The surface of the KaiB domain protein covered by this antibody Fv ran across several strands and onto neighboring helices and loops, mixing exposed hydrophobic side chains with charged ones. All structures and binding effects here are computed predictions, not measurements, and may be mistaken.

Target: MERYIFNLFIAGQDKVNKIAIKSLTSICEKYLKNNYELNIIDIEEHPEIADKKKIIAIPTLIKELPDPVQKIIGDLSDIKNLEIELGLENL

Starting design: VH: EVQLQQSGAELVRPGALVKLSCKASGFRSTYYNMHWVKQRPEQGLEWIGWINLGLGRPIYDPRFRGKASITADTSSNTAYLQLSSLTSEDAAVYYCATWFPLPYYSFAYWGQGTTLTVSA VL: DIQMTQSPSSLFASLGGKVTITCKASQDISKFLAWFQHKPGKGPRLLIHYSGILQPGIPSRFSGSGSGRDYSFSISNLEPEDIATYYCLQYLHGRTFGGGTKLEIK

HC and LC mark the binder's heavy and light chains, numbered sequentially rather than by an antibody scheme; unmarked residues are the target's. Each variant was built from and compared with the reference, the best design so far.

## Variant 1

The HC replacements were S to E at position 29, F to I at position 100 and Y to N at position 105. The serine had rested on D42 and the tyrosine on I49, while the phenylalanine grazed N39, I40 and H46. The set was expected to hurt badly. No reliable pose emerged, though glutamate beside D42 might cause repulsion.

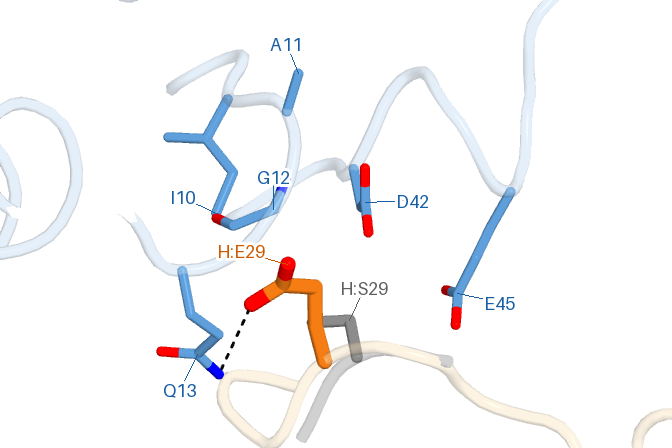
HC S to E at position 29 near D42 and E45, with the old side chain gray, the new one orange and target residues blue. Each close-up shows one of several predicted models, with close polar atoms joined by dashes; the text follows the consensus of the predictions, so the two can differ.

## Variant 2

HC F to Y at position 27, HC N to D at position 33 and LC R to N at position 95 altered residues contacting E45, N39 and E37, respectively. A far weaker binder was expected. Its pose was uncertain, but removing the arginine's salt bridge to E37 while adding an acid nearby was a plausible cause.

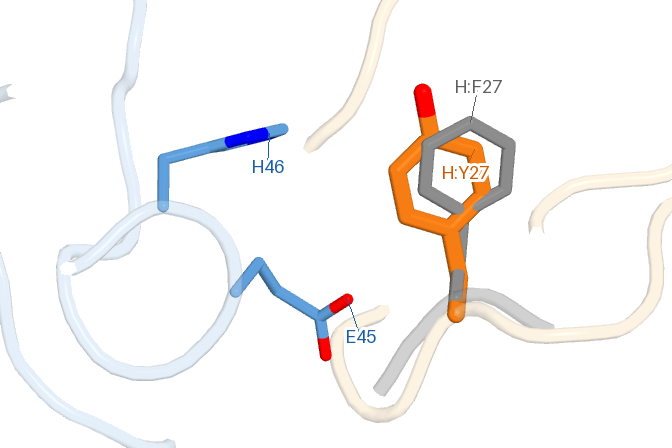
HC F to Y at position 27, beside E45 and H46.

## Variant 3

This variant combined HC S to A at position 29, HC Y to T at position 105 and LC Y to K at position 91. The originals had touched D42, I49 and, faintly, E37. These changes were expected to hurt greatly, and no dependable pose showed why.

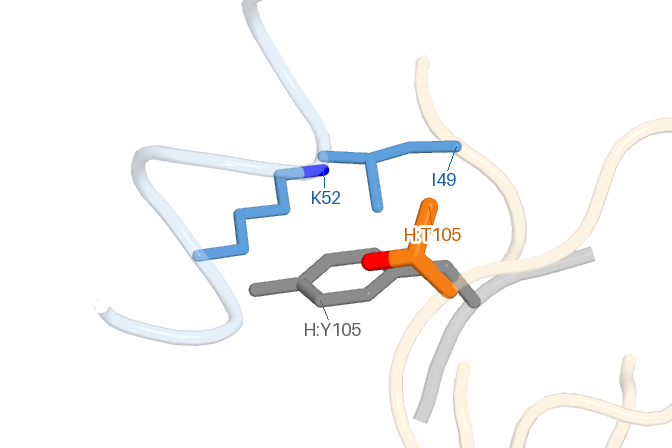
HC Y to T at position 105, near I49 and K52.

## Variant 4

HC F to K at position 27, HC N to Y at position 33 and LC H to T at position 93 changed partners of E45, N39 and R3. The result was expected to bind more weakly. LC T93 still met R3 and HC Y33 hydrogen-bonded to the L38 backbone, but HC K27 only brushed E45. Losing that packing and the N39 hydrogen bond may have outweighed the gains.

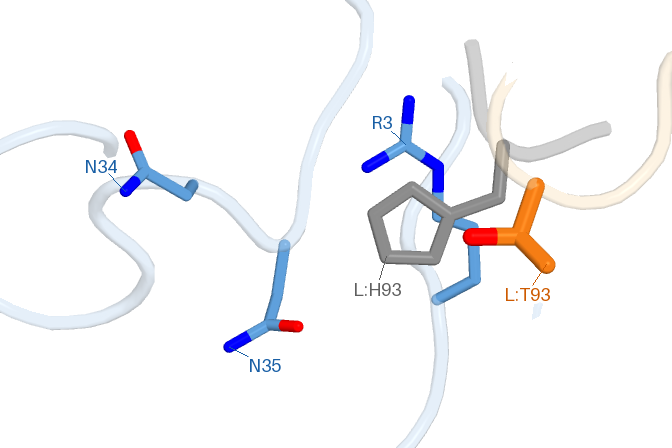
LC H to T at position 93, beside R3.

## Variant 5

The replacements were HC S to Y at position 29, HC Y to E at position 31 and LC L to S at position 92. HC Y31 had covered I10, I21 and I40, while HC S29 met D42 and LC L92 met R3. Much weaker binding was expected. The pose was unresolved, but glutamate would probably suit those isoleucines poorly.

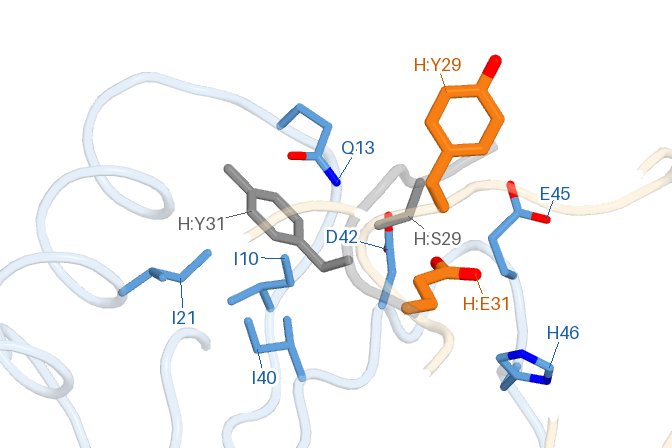
HC Y to E at position 31 and S to Y at position 29, near I10, I21, I40 and D42.

## Variant 6

HC S to G at position 29 came with HC R to M at position 57 and LC R to K at position 95. The serine had touched D42, HC R57 had bonded to E29 and Y36, and LC R95 to E37. The combination was expected to hurt severely. Disturbed salt bridges might have contributed, but there was no trustworthy pose to inspect.

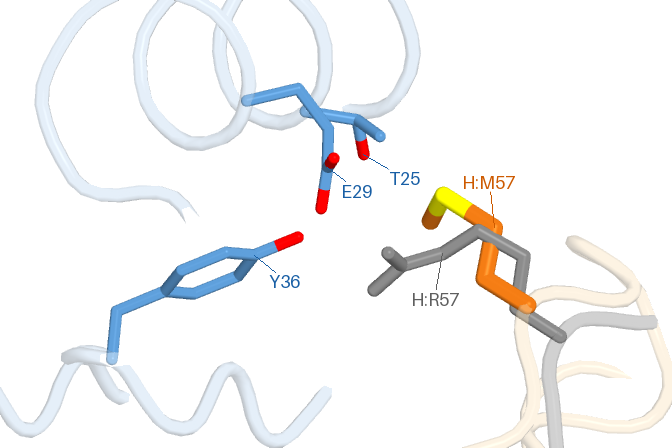
HC R to M at position 57, near T25, E29 and Y36.

## Variant 7

Here the replacements were HC N to R at position 33, HC L to F at position 55 and LC F to Y at position 32. The asparagine had hydrogen-bonded to N39, the leucine had skimmed I21 and I40, and the phenylalanine had lain against I5 and L65. The set was expected to help, and all three were carried into the new reference.

HC R33 kept the N39 bond while adding a salt bridge to E37 and a hydrogen bond to the L38 backbone. HC F55 settled against both isoleucines, and LC Y32 retained its predecessor's contacts. Arginine's reach and charge, and fuller hydrophobic packing, could each have contributed.

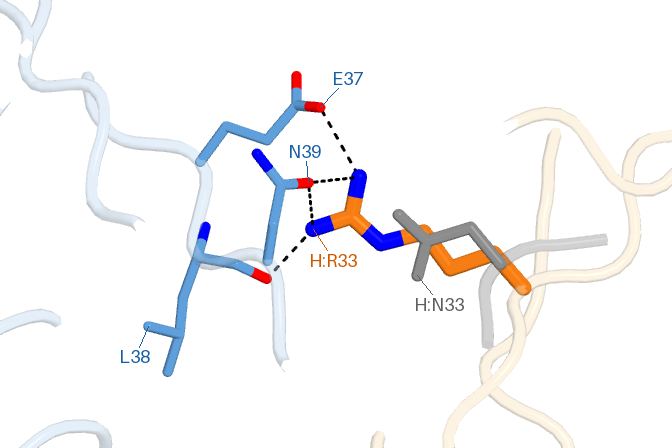
HC N to R at position 33, with E37, L38 and N39.

## Variant 8

HC R to S at position 28, HC F to R at position 100 and LC L to N at position 92 replaced residues touching E44 and E45, I41, and R3 and I5, respectively. This was expected to be a far weaker binder. No pose was convincing, although a charge against hydrophobic I41 could be costly.

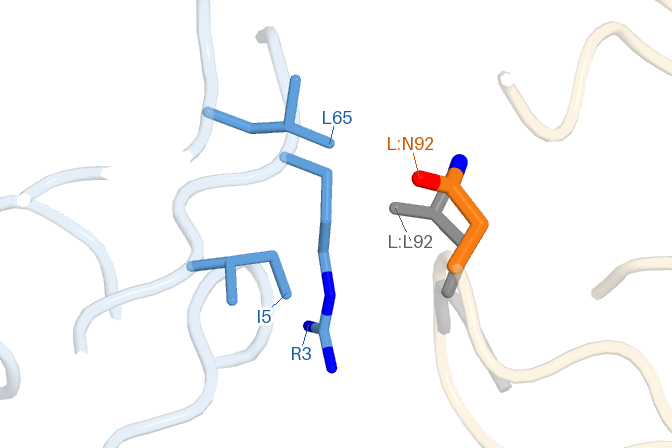
LC L to N at position 92 near R3, I5 and L65, with the variant laid onto the reference's pose.

## Variant 9

The HC received R to T at position 28, S to N at position 29 and R to S at position 33. HC R28 had bonded to E44 and E45, HC S29 to E45, and HC R33 to E37, L38 and N39. The replacements were expected to hurt. The pose shifted, and although HC N29 bonded to Q13 and D42, HC S33 reached only N39 and HC Y31 left I10, Q13 and I21. Those losses probably dominated.

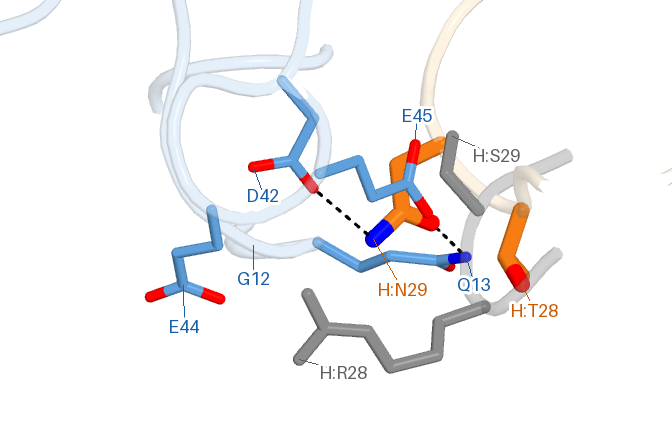
HC S to N at position 29 and R to T at position 28, near Q13, D42 and E45.

## Variant 10

HC F to Y at position 100 and HC L to P at position 102 joined LC S to G at position 30. The phenylalanine had contacted I41, the leucine N7, I41 and I49, and the serine, lightly, L65. A weaker binder was expected. HC Y100 met H46 instead and HC P102 merely grazed N7, suggesting a cost to uncovering I41.

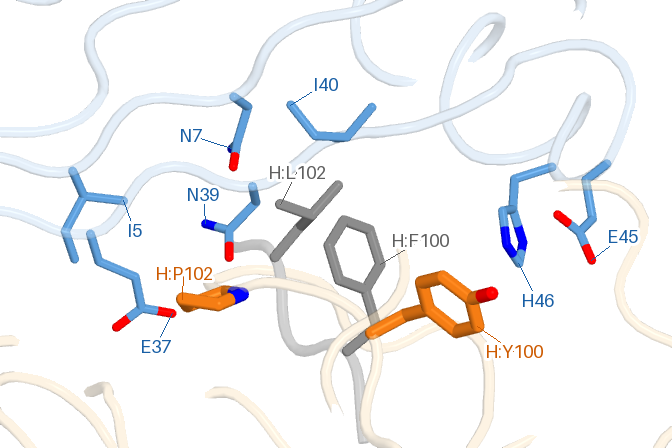
HC L to P at position 102 and F to Y at position 100, near N7, N39 and H46.

## Variant 11

The HC changes were T to Q at position 30, Y to D at position 31 and Y to F at position 105. HC T30 had brushed Q13, HC Y31 had covered I10, Q13, I21 and I40, and HC Y105 had touched I49 and bonded to H46 and E48. They were expected to hurt substantially. Without a reliable pose, an acid facing isoleucines and the missing HC Y105 hydroxyl remained only suspects.

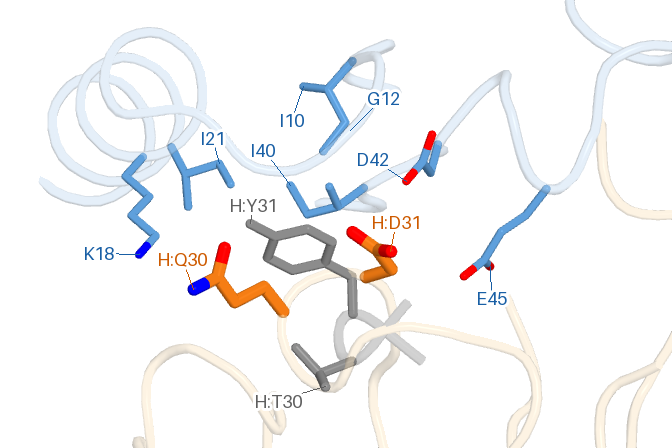
HC Y to D at position 31 and T to Q at position 30, near I10, I21 and I40.

## Variant 12

This variant carried HC R to S at position 28, HC Y to F at position 32 and LC L to Y at position 92. The arginine had bonded to E44 and E45, the tyrosine to E45 and H46, and the leucine had touched R3 and I5. Binding was expected to weaken sharply, perhaps through lost hydrogen bonds around E45, though the pose was uncertain.

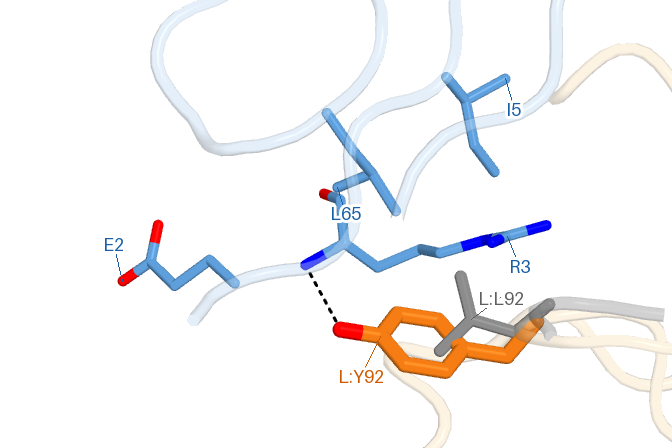
LC L to Y at position 92, near R3, I5 and L65.

## Variant 13

HC S to N at position 29 accompanied LC S to G at position 30 and LC G to H at position 94. The HC S29 backbone had bonded to E45, while the LC residues scarcely reached L65 and R3. The trio was expected to hurt. HC N29 bonded to D42 and E45, but LC L92 lost its packing against R3 and I5, possibly the greater effect.

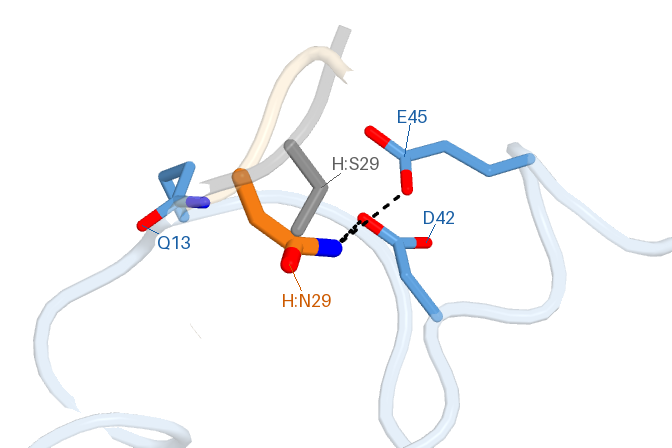
HC S to N at position 29, with Q13, D42 and E45.

## Variant 14

The HC took R to W at position 28, S to I at position 29 and F to W at position 107, where the old residues had collectively contacted E44, E45 and H46. A much weaker binder was expected. Bulkier side chains may have crowded this loop, but no dependable pose confirmed it.

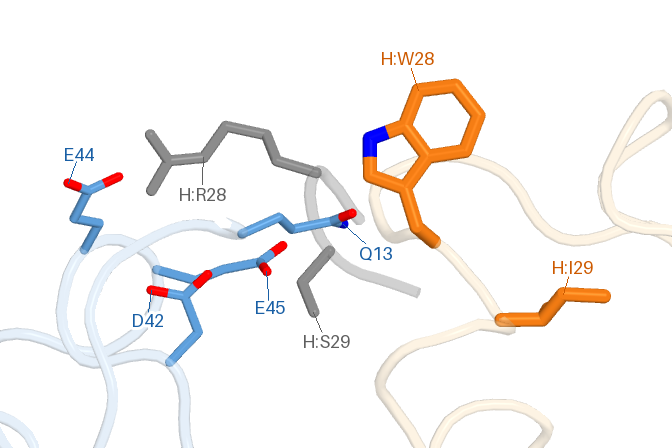
HC R to W at position 28 and S to I at position 29 near D42, E44 and E45, with the variant laid onto the reference's pose.

## Variant 15

The replacements were HC P to M at position 101, HC P to D at position 103 and LC S to K at position 30. HC P101 had lacked a steady partner, HC P103 had grazed E64, and LC S30 had grazed L65. This variant was expected to be a stronger binder and became the reference.

LC K30 lay against L65, HC D103 lightly touched K53, and HC M101 made no lasting contact. Added packing and charge complementarity were possible reasons, as was a loop freed of two prolines; the contacts alone explained little.

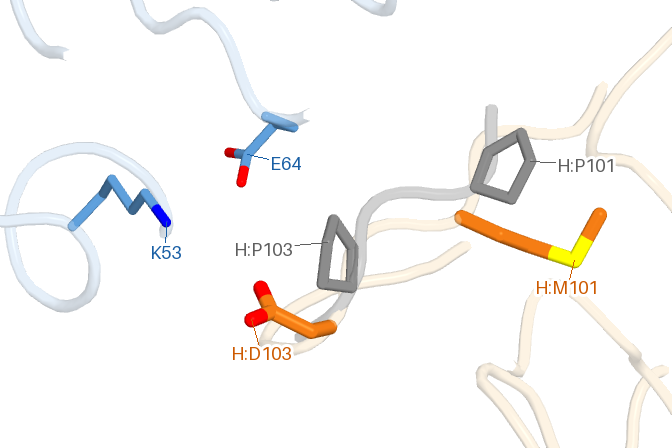
HC P to D at position 103 and P to M at position 101, with K53 and E64.

## Variant 16

The HC replacements were R to T at position 28, Y to R at position 104 and Y to T at position 105. HC R28 had touched E45, HC Y104 had met K52 and K53, and HC Y105 had covered H46, E48 and I49. They were expected to hurt. HC T28 kept only a backbone bond to E45, HC T105 kept only I49, and HC R104 disengaged, perhaps repelled by the lysines.

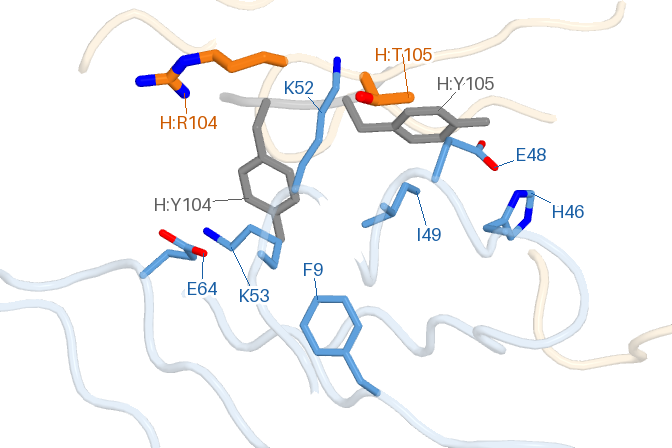
HC Y to T at position 105 and Y to R at position 104, near H46, I49, K52 and K53.

## Variant 17

HC R to M at position 57 was paired with LC L to I at position 92 and LC H to N at position 93. The arginine by now had no steady contact, while both LC residues bonded to R3. The set was expected to help and was kept.

Both R3 bonds persisted, LC I92 packed against L65, HC M57 skimmed T25, E29 and Y36, and HC S29 gained a hydrogen bond to E45. The new contacts may have supplied the benefit. Unlike in variant 6, methionine displaced no salt bridge, and LC R95 remained.

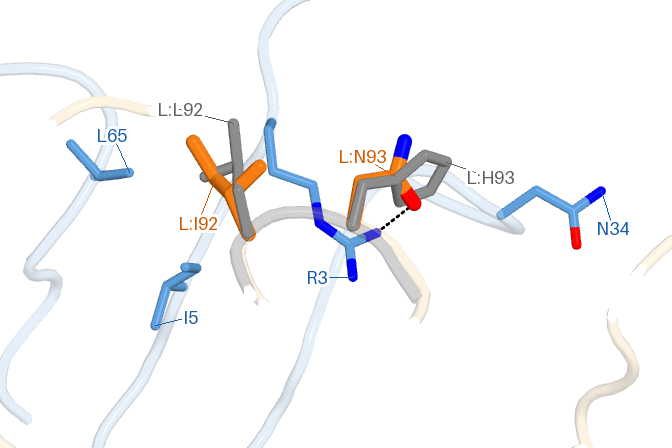
LC L to I at position 92 and H to N at position 93, near R3, I5 and L65.

## What the predictions favored

Variant 17 was the best design, accumulating the replacements of variants 7, 15 and 17. It was expected to be a far stronger binder than the start, with moderate confidence in its modelled interface.

Final design: VH: EVQLQQSGAELVRPGALVKLSCKASGFRSTYYRMHWVKQRPEQGLEWIGWINLGFGMPIYDPRFRGKASITADTSSNTAYLQLSSLTSEDAAVYYCATWFMLDYYSFAYWGQGTTLTVSA VL: DIQMTQSPSSLFASLGGKVTITCKASQDIKKYLAWFQHKPGKGPRLLIHYSGILQPGIPSRFSGSGSGRDYSFSISNLEPEDIATYYCLQYINGRTFGGGTKLEIK

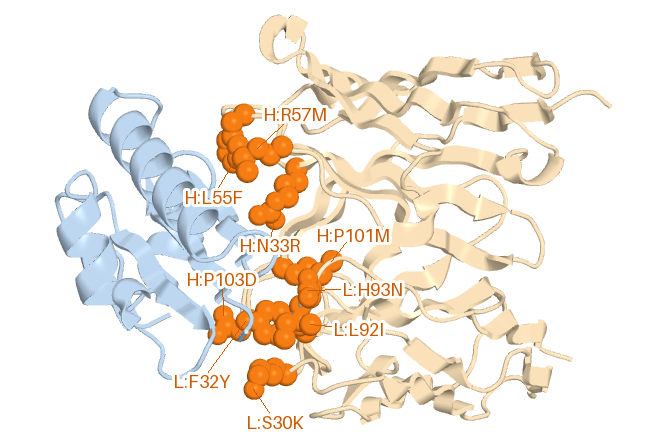
The final complex, with the target pale blue, the binder pale orange and side chains differing from the start as orange spheres.

Because replacements always came in groups, individual preferences remained inferences. Along the strands, the predictions favored arginines at HC 33 and LC 95 to pair with E37, and aromatic rings at HC 31, 55 and 100 over the isoleucines. Around E44 to H46 and the adjoining helix, they favored HC R28, a small polar HC S29, hydrogen-bonding tyrosines at HC 32 and 105, rings at HC 104 and 107, and HC D103, which ultimately formed a salt bridge with K53. LC K30, LC Y32 and LC I92 supplied packing around L65, while LC N93 bonded to R3.

The predictions disfavored sets that put an acid at HC 31, removed the arginines facing E37, stripped rings from HC 104 or 105, or replaced HC R28, HC S29 or HC F100.